Substitutions at a nanobody's interface with a Pseudomonadaceae protein

The target is a carboxypeptidase regulatory-like domain-containing protein from Pseudomonadaceae, possibly just one domain of it. Its site spans strands and loops, mixing acidic and hydrophobic side chains.

Target sequence: MKRWLGALLLLAGGNAWGHGIYCECQALDATQVRCVGGLSDGTATPGATLDVLDDEGQVLIHGILGEDSSFTFERPSGAFHVLLELGPGHTAEVEPEAIRPR

Starting nanobody: QVQLQESGGGLVQPGGSLRLSCAASGFSISNFLMYWVRQAPEKGLEWVSTISVSGDTIYYADSVKGRFTVSRDNAKNTLYLQMNSLKPEDAAQYYCAKPGSRRSSFLFAYRGQGTQVTVSS

Every structure and binding effect here is computed, not measured. Numbering is sequential along each chain, not an antibody scheme. Substituted positions are always the nanobody's, and the residues they touch are the target's.

Round 1 changes N to K at position 31 and R to N at position 102. N31 hydrogen-bonds to Q58 and the V59 backbone, while R102 bonds to H81 and salt-bridges E95. The nanobody is now predicted to bind far less readily. No reliable pose emerges, so blaming the lost salt bridge is only a guess.

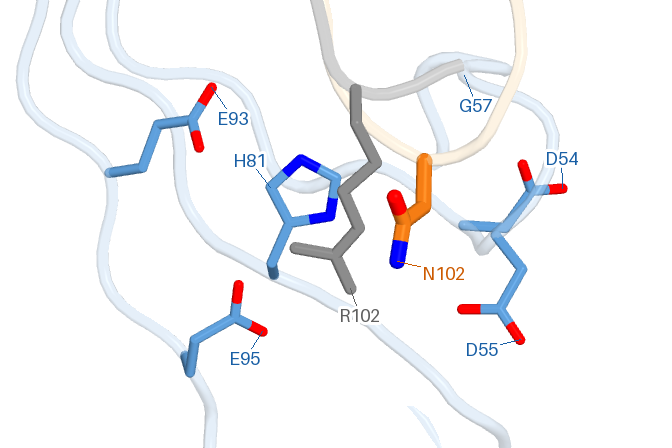
R to N at position 102 (old gray, new orange) near target H81 and E95 (blue). Each close-up shows one of several predicted models, with close polar atoms joined by dashes; the discussion ignores those that don't recur across predictions.

Round 2, again from the start, tries N to I at position 31, against Q58, and V to I at position 53, against V59 and H62. One would expect far weaker binding. The model cannot place this variant confidently, leaving the cause open.

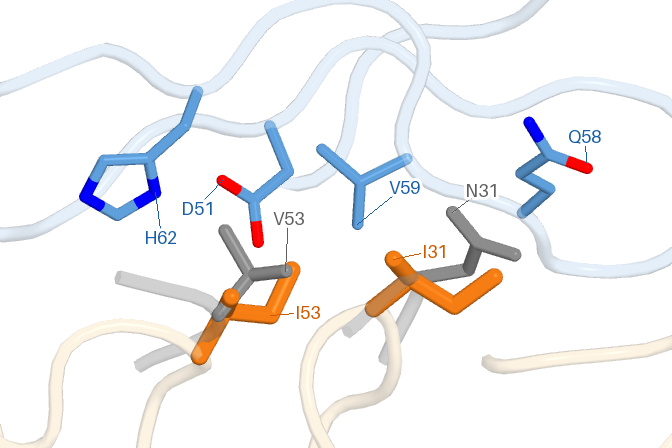
Isoleucines at positions 31 and 53 near target Q58, V59 and H62.

Round 3 alters the starting CDR2: V to M at position 53, D to N at 56, T to S at 57 and Y to T at 59. The originals mainly touch V59, H62, I64 and L86. Honestly, the prediction looks like a big step backward. No dependable pose explains it.

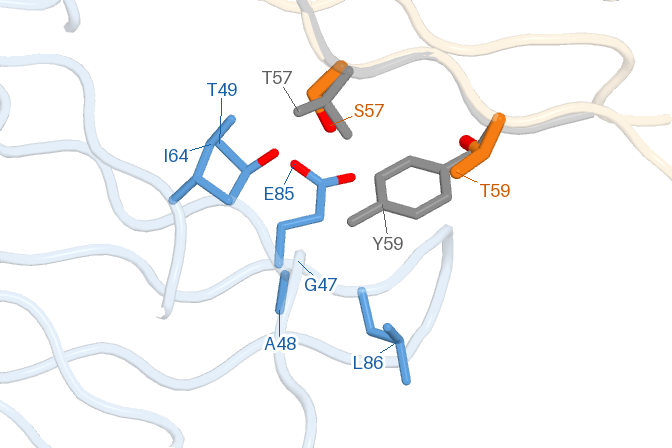
Serine 57 and threonine 59, overlaid on the earlier pose, near target T49, I64 and L86.

Round 4 gives the starting design N to E at position 31, S to W at 54, S to L at 101 and R to Q at 102. These sit by Q58, H62, E56 and H81, respectively. Predicted binding falls sharply, with no settled pose. Adding negative charge while removing positive may suit this acidic site poorly.

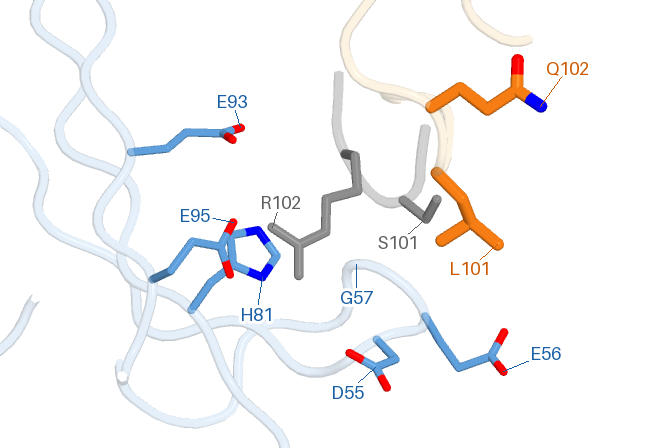
Leucine 101 and glutamine 102, overlaid on the earlier pose, near target E56, H81 and E95.

Round 5 tries I to F at position 29, L to K at 33, P to L at 99 and F to I at 106. L33 grazes E85, F106 rests on P88, and the others lack steady contacts. One would expect tighter binding than the start, making this the best design so far. The pose shifts: K33 salt-bridges D51 and E85, L99 brushes L53 and L83, and I106 loses contact. Charge pairing probably helps, though it is not tested alone.

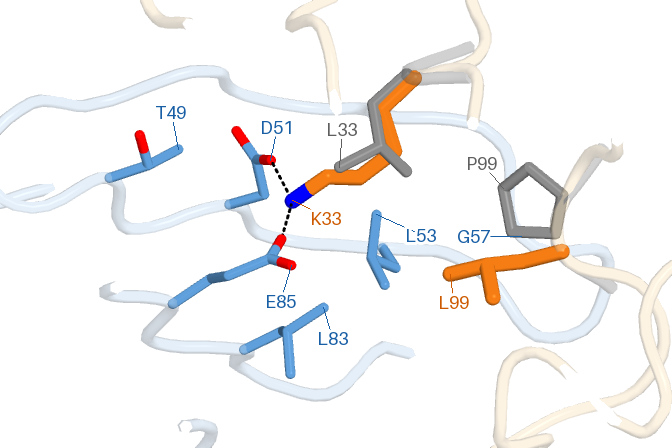
Lysine 33 and leucine 99 near target D51, L83 and E85, with the old binder overlaid.

Round 6 changes D to T at position 56, which hydrogen-bonds to H62, and Y to M at position 110, which has no steady partner. The prediction looks like a step backward. Neither replacement holds a contact, suggesting the histidine bond matters.

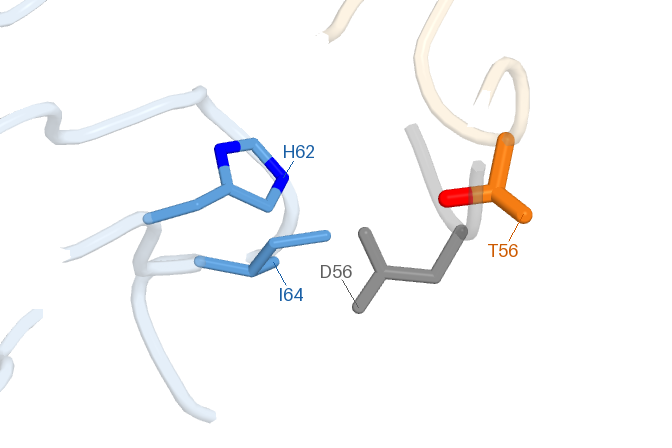
D to T at position 56 near target H62 and I64.

Round 7 tries T to A at position 57, which grazes T49, H62 and I64, and A to L at position 109, which lacks steady contact. The nanobody is now predicted to bind more readily, and both substitutions stay. The new residues touch only lightly, but in a shifted pose nanobody N31, S101 and Y110 engage target Q58, E56 and R3, respectively. The benefit may be indirect.

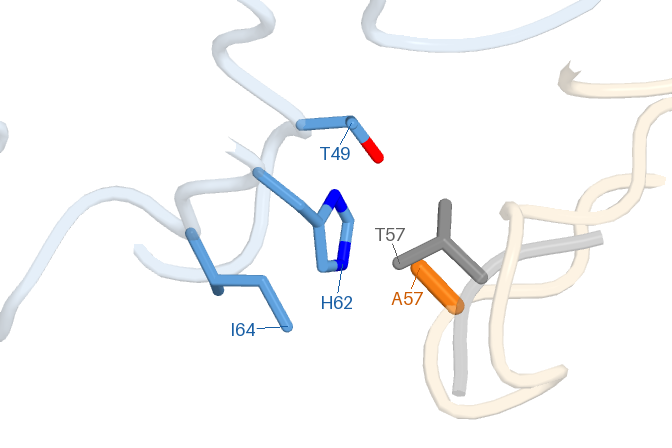
T to A at position 57 near target T49, H62 and I64.

Round 8 changes F to V at position 32, K to Y at 33, F to N at 108 and L to E at 109. F32 covers E56 through Q58, K33 pairs with D51 and E85, and the others lie near G6. One would expect much weaker binding. There is no trustworthy pose, but losing lysine's charge and the phenylalanines' packing could explain it.

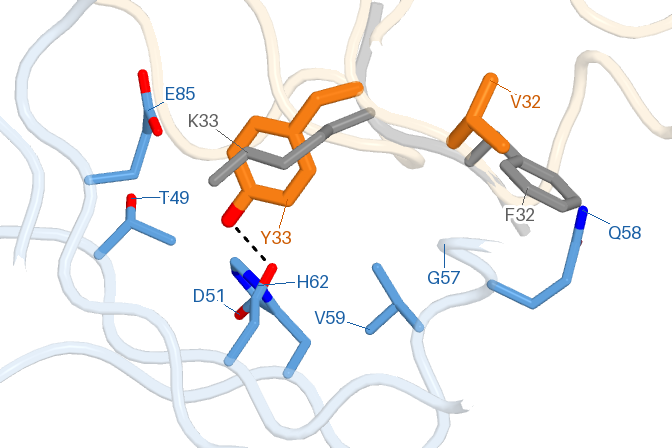
Valine 32 and tyrosine 33 near target D51, Q58 and E85.

Round 9 tries T to N at position 50, G to R at 100, S to G at 101 and S to V at 104. T50 hydrogen-bonds to E85 and S101 to E56, while G100 skims the E56 loop and S104 is unengaged. Honestly, the prediction looks like an improvement, and this becomes the best design so far. With the pose shifted, N50 keeps the E85 bond and reaches P88, V104 packs against L83 and T91, and nanobody R102 gains a salt bridge to D55. R100 and G101 merely brush the loop. Added packing and charge pairing plausibly both contribute.

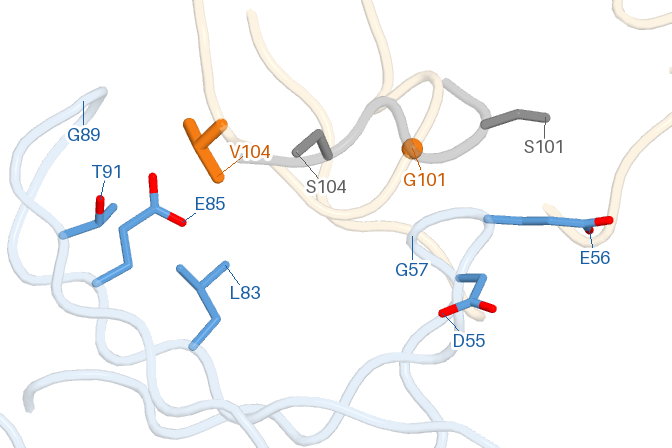
Glycine 101 and valine 104 near target E56, L83 and T91, with the old binder overlaid.

Round 10 changes K to R at position 33, Y to K at 35, Y to S at 59 and V to W at 104. K33 and Y35 engage E85, Y59 bonds to the G47 backbone and covers L86 through P88, and V104 meets L83 and T91. The nanobody is now predicted to bind far less readily. R33 and W104 keep their partners and K35 salt-bridges E85, but S59 reaches only G87. Lost tyrosine packing may outweigh the added charge.

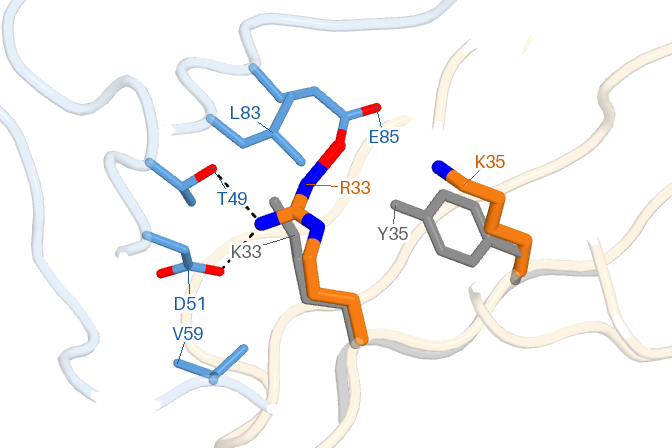
Arginine 33 and lysine 35 near target D51 and E85.

Round 11 tries Y to D at position 35, N to M at 50, D to I at 56 and R to K at 103. Y35 and N50 hydrogen-bond to E85, D56 bonds to H62, and R103 grazes E93. One would expect far weaker binding. The replacements lose those bonds, and nanobody K33 leaves T49 and D51. Dismantling this polar network is the likely cost.

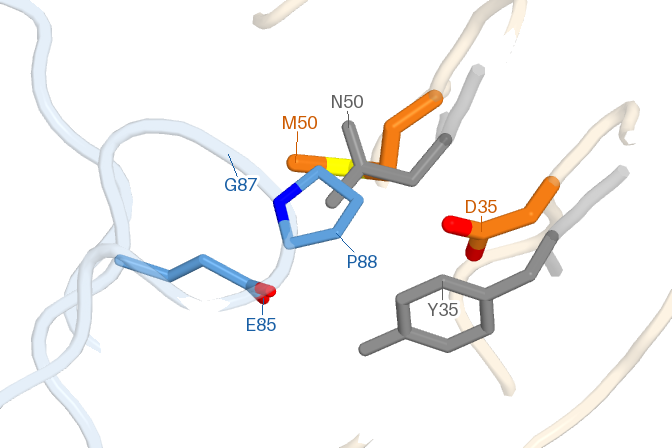
Aspartate 35 and methionine 50 near target E85 and P88.

Round 12 changes L to Y at position 99, against G57, and G to P at position 101, which skims D55 through G57. The prediction looks like a step backward. Both replacements gain contacts, including a Y99 hydrogen bond to E93, but nanobody R102 loses its D55 packing and a backbone hydrogen bond with H81. Disturbing that arginine may outweigh the gains.

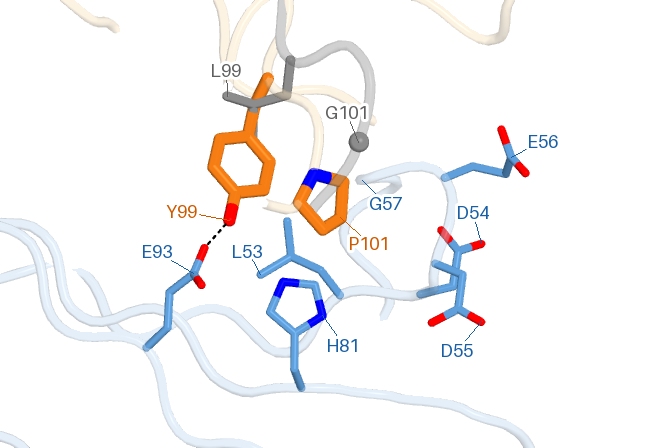
Tyrosine 99 and proline 101 near target D55, H81 and E93.

Round 13 tries S to T at position 28, N to T at 50, S to L at 54 and L to D at 107. The serines graze Q58 and H62, N50 engages E85 and P88, and L107 is unengaged. The nanobody is predicted to bind about as before, so nothing is kept. T50 loosens from E85 while L54 settles against H62, perhaps an even trade.

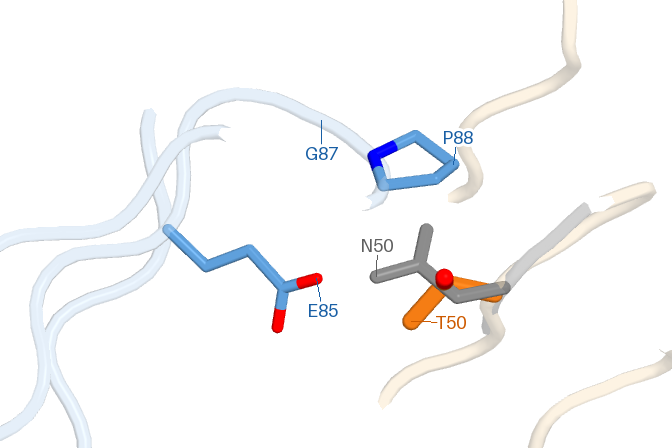
N to T at position 50 near target E85 and P88.

Round 14 changes Y to Q at position 59, which touches G47 and L86 through P88, and G to K at position 101, beside E56. One would expect about equally tight binding, and the best design so far stands. In a shifted pose, Q59 bonds to G47 and E85 and still covers G87 and P88. K101 salt-bridges E56, but nanobody R102 loses its D55 bridge, possibly cancelling the benefit.

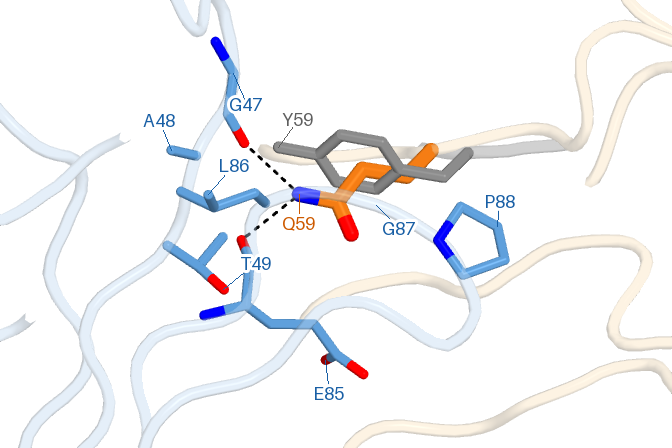
Y to Q at position 59 near target G47, E85 and P88.

Round 15 tries S to H at position 54, D to L at 56, L to H at 99 and R to N at 102. S54 and D56 face H62, L99 touches G57, and R102 engages D55, H81 and E95. Honestly, the prediction looks like a large step backward. H54 meets H62, but L56 disengages, and N102 stays against H81 without the salt bridges. Those losses probably dominate.

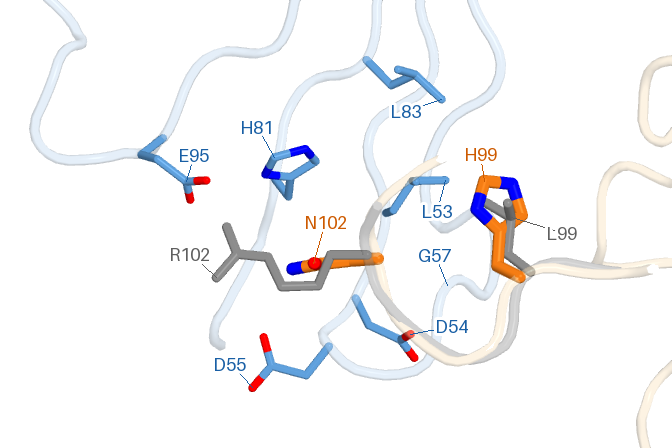
Histidine 99 and asparagine 102 near target D55, H81 and E95.

Round 16 changes A to G at position 57, L to K at 99, G to P at 101 and R to A at 102. A57 grazes G47, T49 and I64, while the others line the D55 loop. Predicted binding drops steeply. K99 salt-bridges E93 and nanobody R103 picks up D55, yet A102 scarcely makes contact and nanobody V104 loses its packing. Nearby charges apparently cannot compensate.

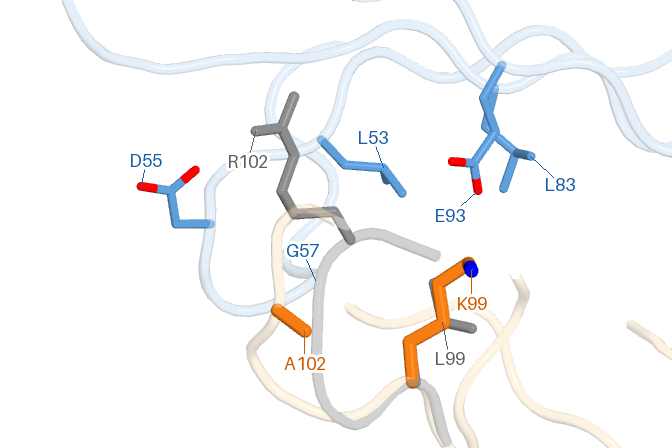
Lysine 99 and alanine 102 near target D55 and E93, with the old binder overlaid.

Round 17 tries S to T at position 28, S to G at 30, F to Y at 32 and R to K at 103. Only F32 has firm contacts, with G57 and Q58. One would expect binding about as tight as before, so none is kept. Y32 packs the same way, suggesting either ring serves.

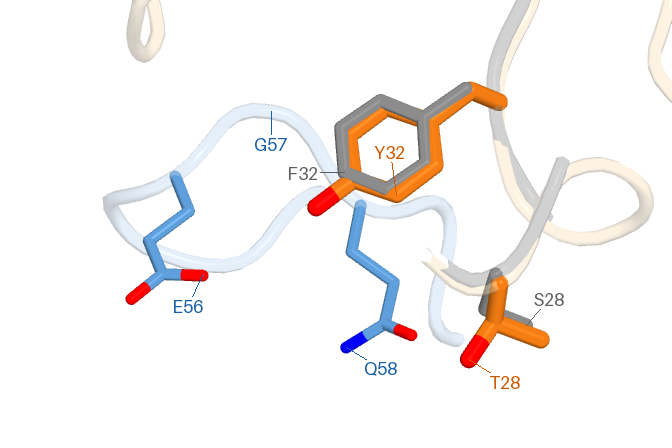
Threonine 28 and tyrosine 32 near target G57 and Q58.

Round 18 changes F to V at position 32, against G57 and Q58, and S to G at position 52, which brushes T49 and H62. The prediction looks like a step backward. V32 only grazes Q58, G52 disengages, and nanobody K33 loses its T49 bond. Valine is probably too small, although the glycine could share the blame.

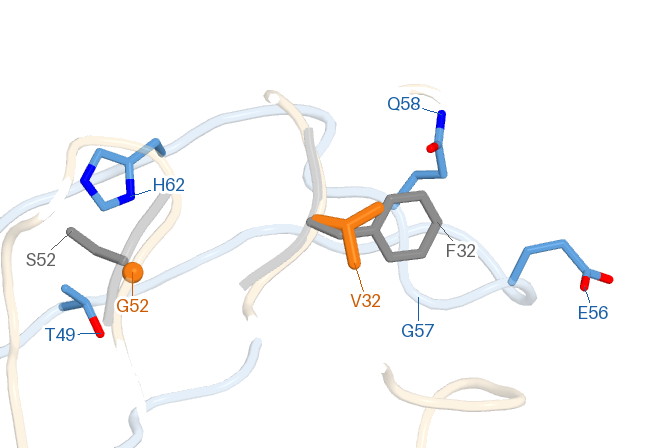
Valine 32 and glycine 52 near target T49, Q58 and H62.

The overall best is the round 9 design, carrying the substitutions from rounds 5, 7 and 9. It is predicted to bind far better than the start, with a confidently modelled interface.

Final nanobody: QVQLQESGGGLVQPGGSLRLSCAASGFSFSNFKMYWVRQAPEKGLEWVSNISVSGDAIYYADSVKGRFTVSRDNAKNTLYLQMNSLKPEDAAQYYCAKLRGRRVSILFLYRGQGTQVTVSS

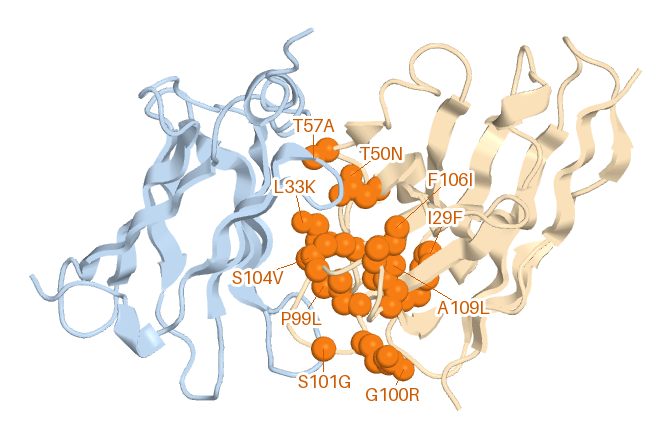
The final complex, with the target pale blue, the nanobody pale orange and substituted side chains as orange spheres.

Since substitutions come in groups, individual preferences are inferences. The predictions favor well-placed positive charge: nanobody K33 against target D51 and E85, and nanobody R102 against target D55, H81 and E95. They also favor hydrogen-bonding side chains at 35 and 50 facing E85, and aspartate at 56 facing H62. For packing, they favor an aromatic at 32, tyrosine or glutamine at 59, leucine at 99 and valine at 104, alongside the nanobody's retained N31, W47 and V53. They disfavor replacing R102 or D56, putting small side chains at 32 or 59, and adding contacts at the expense of these anchors.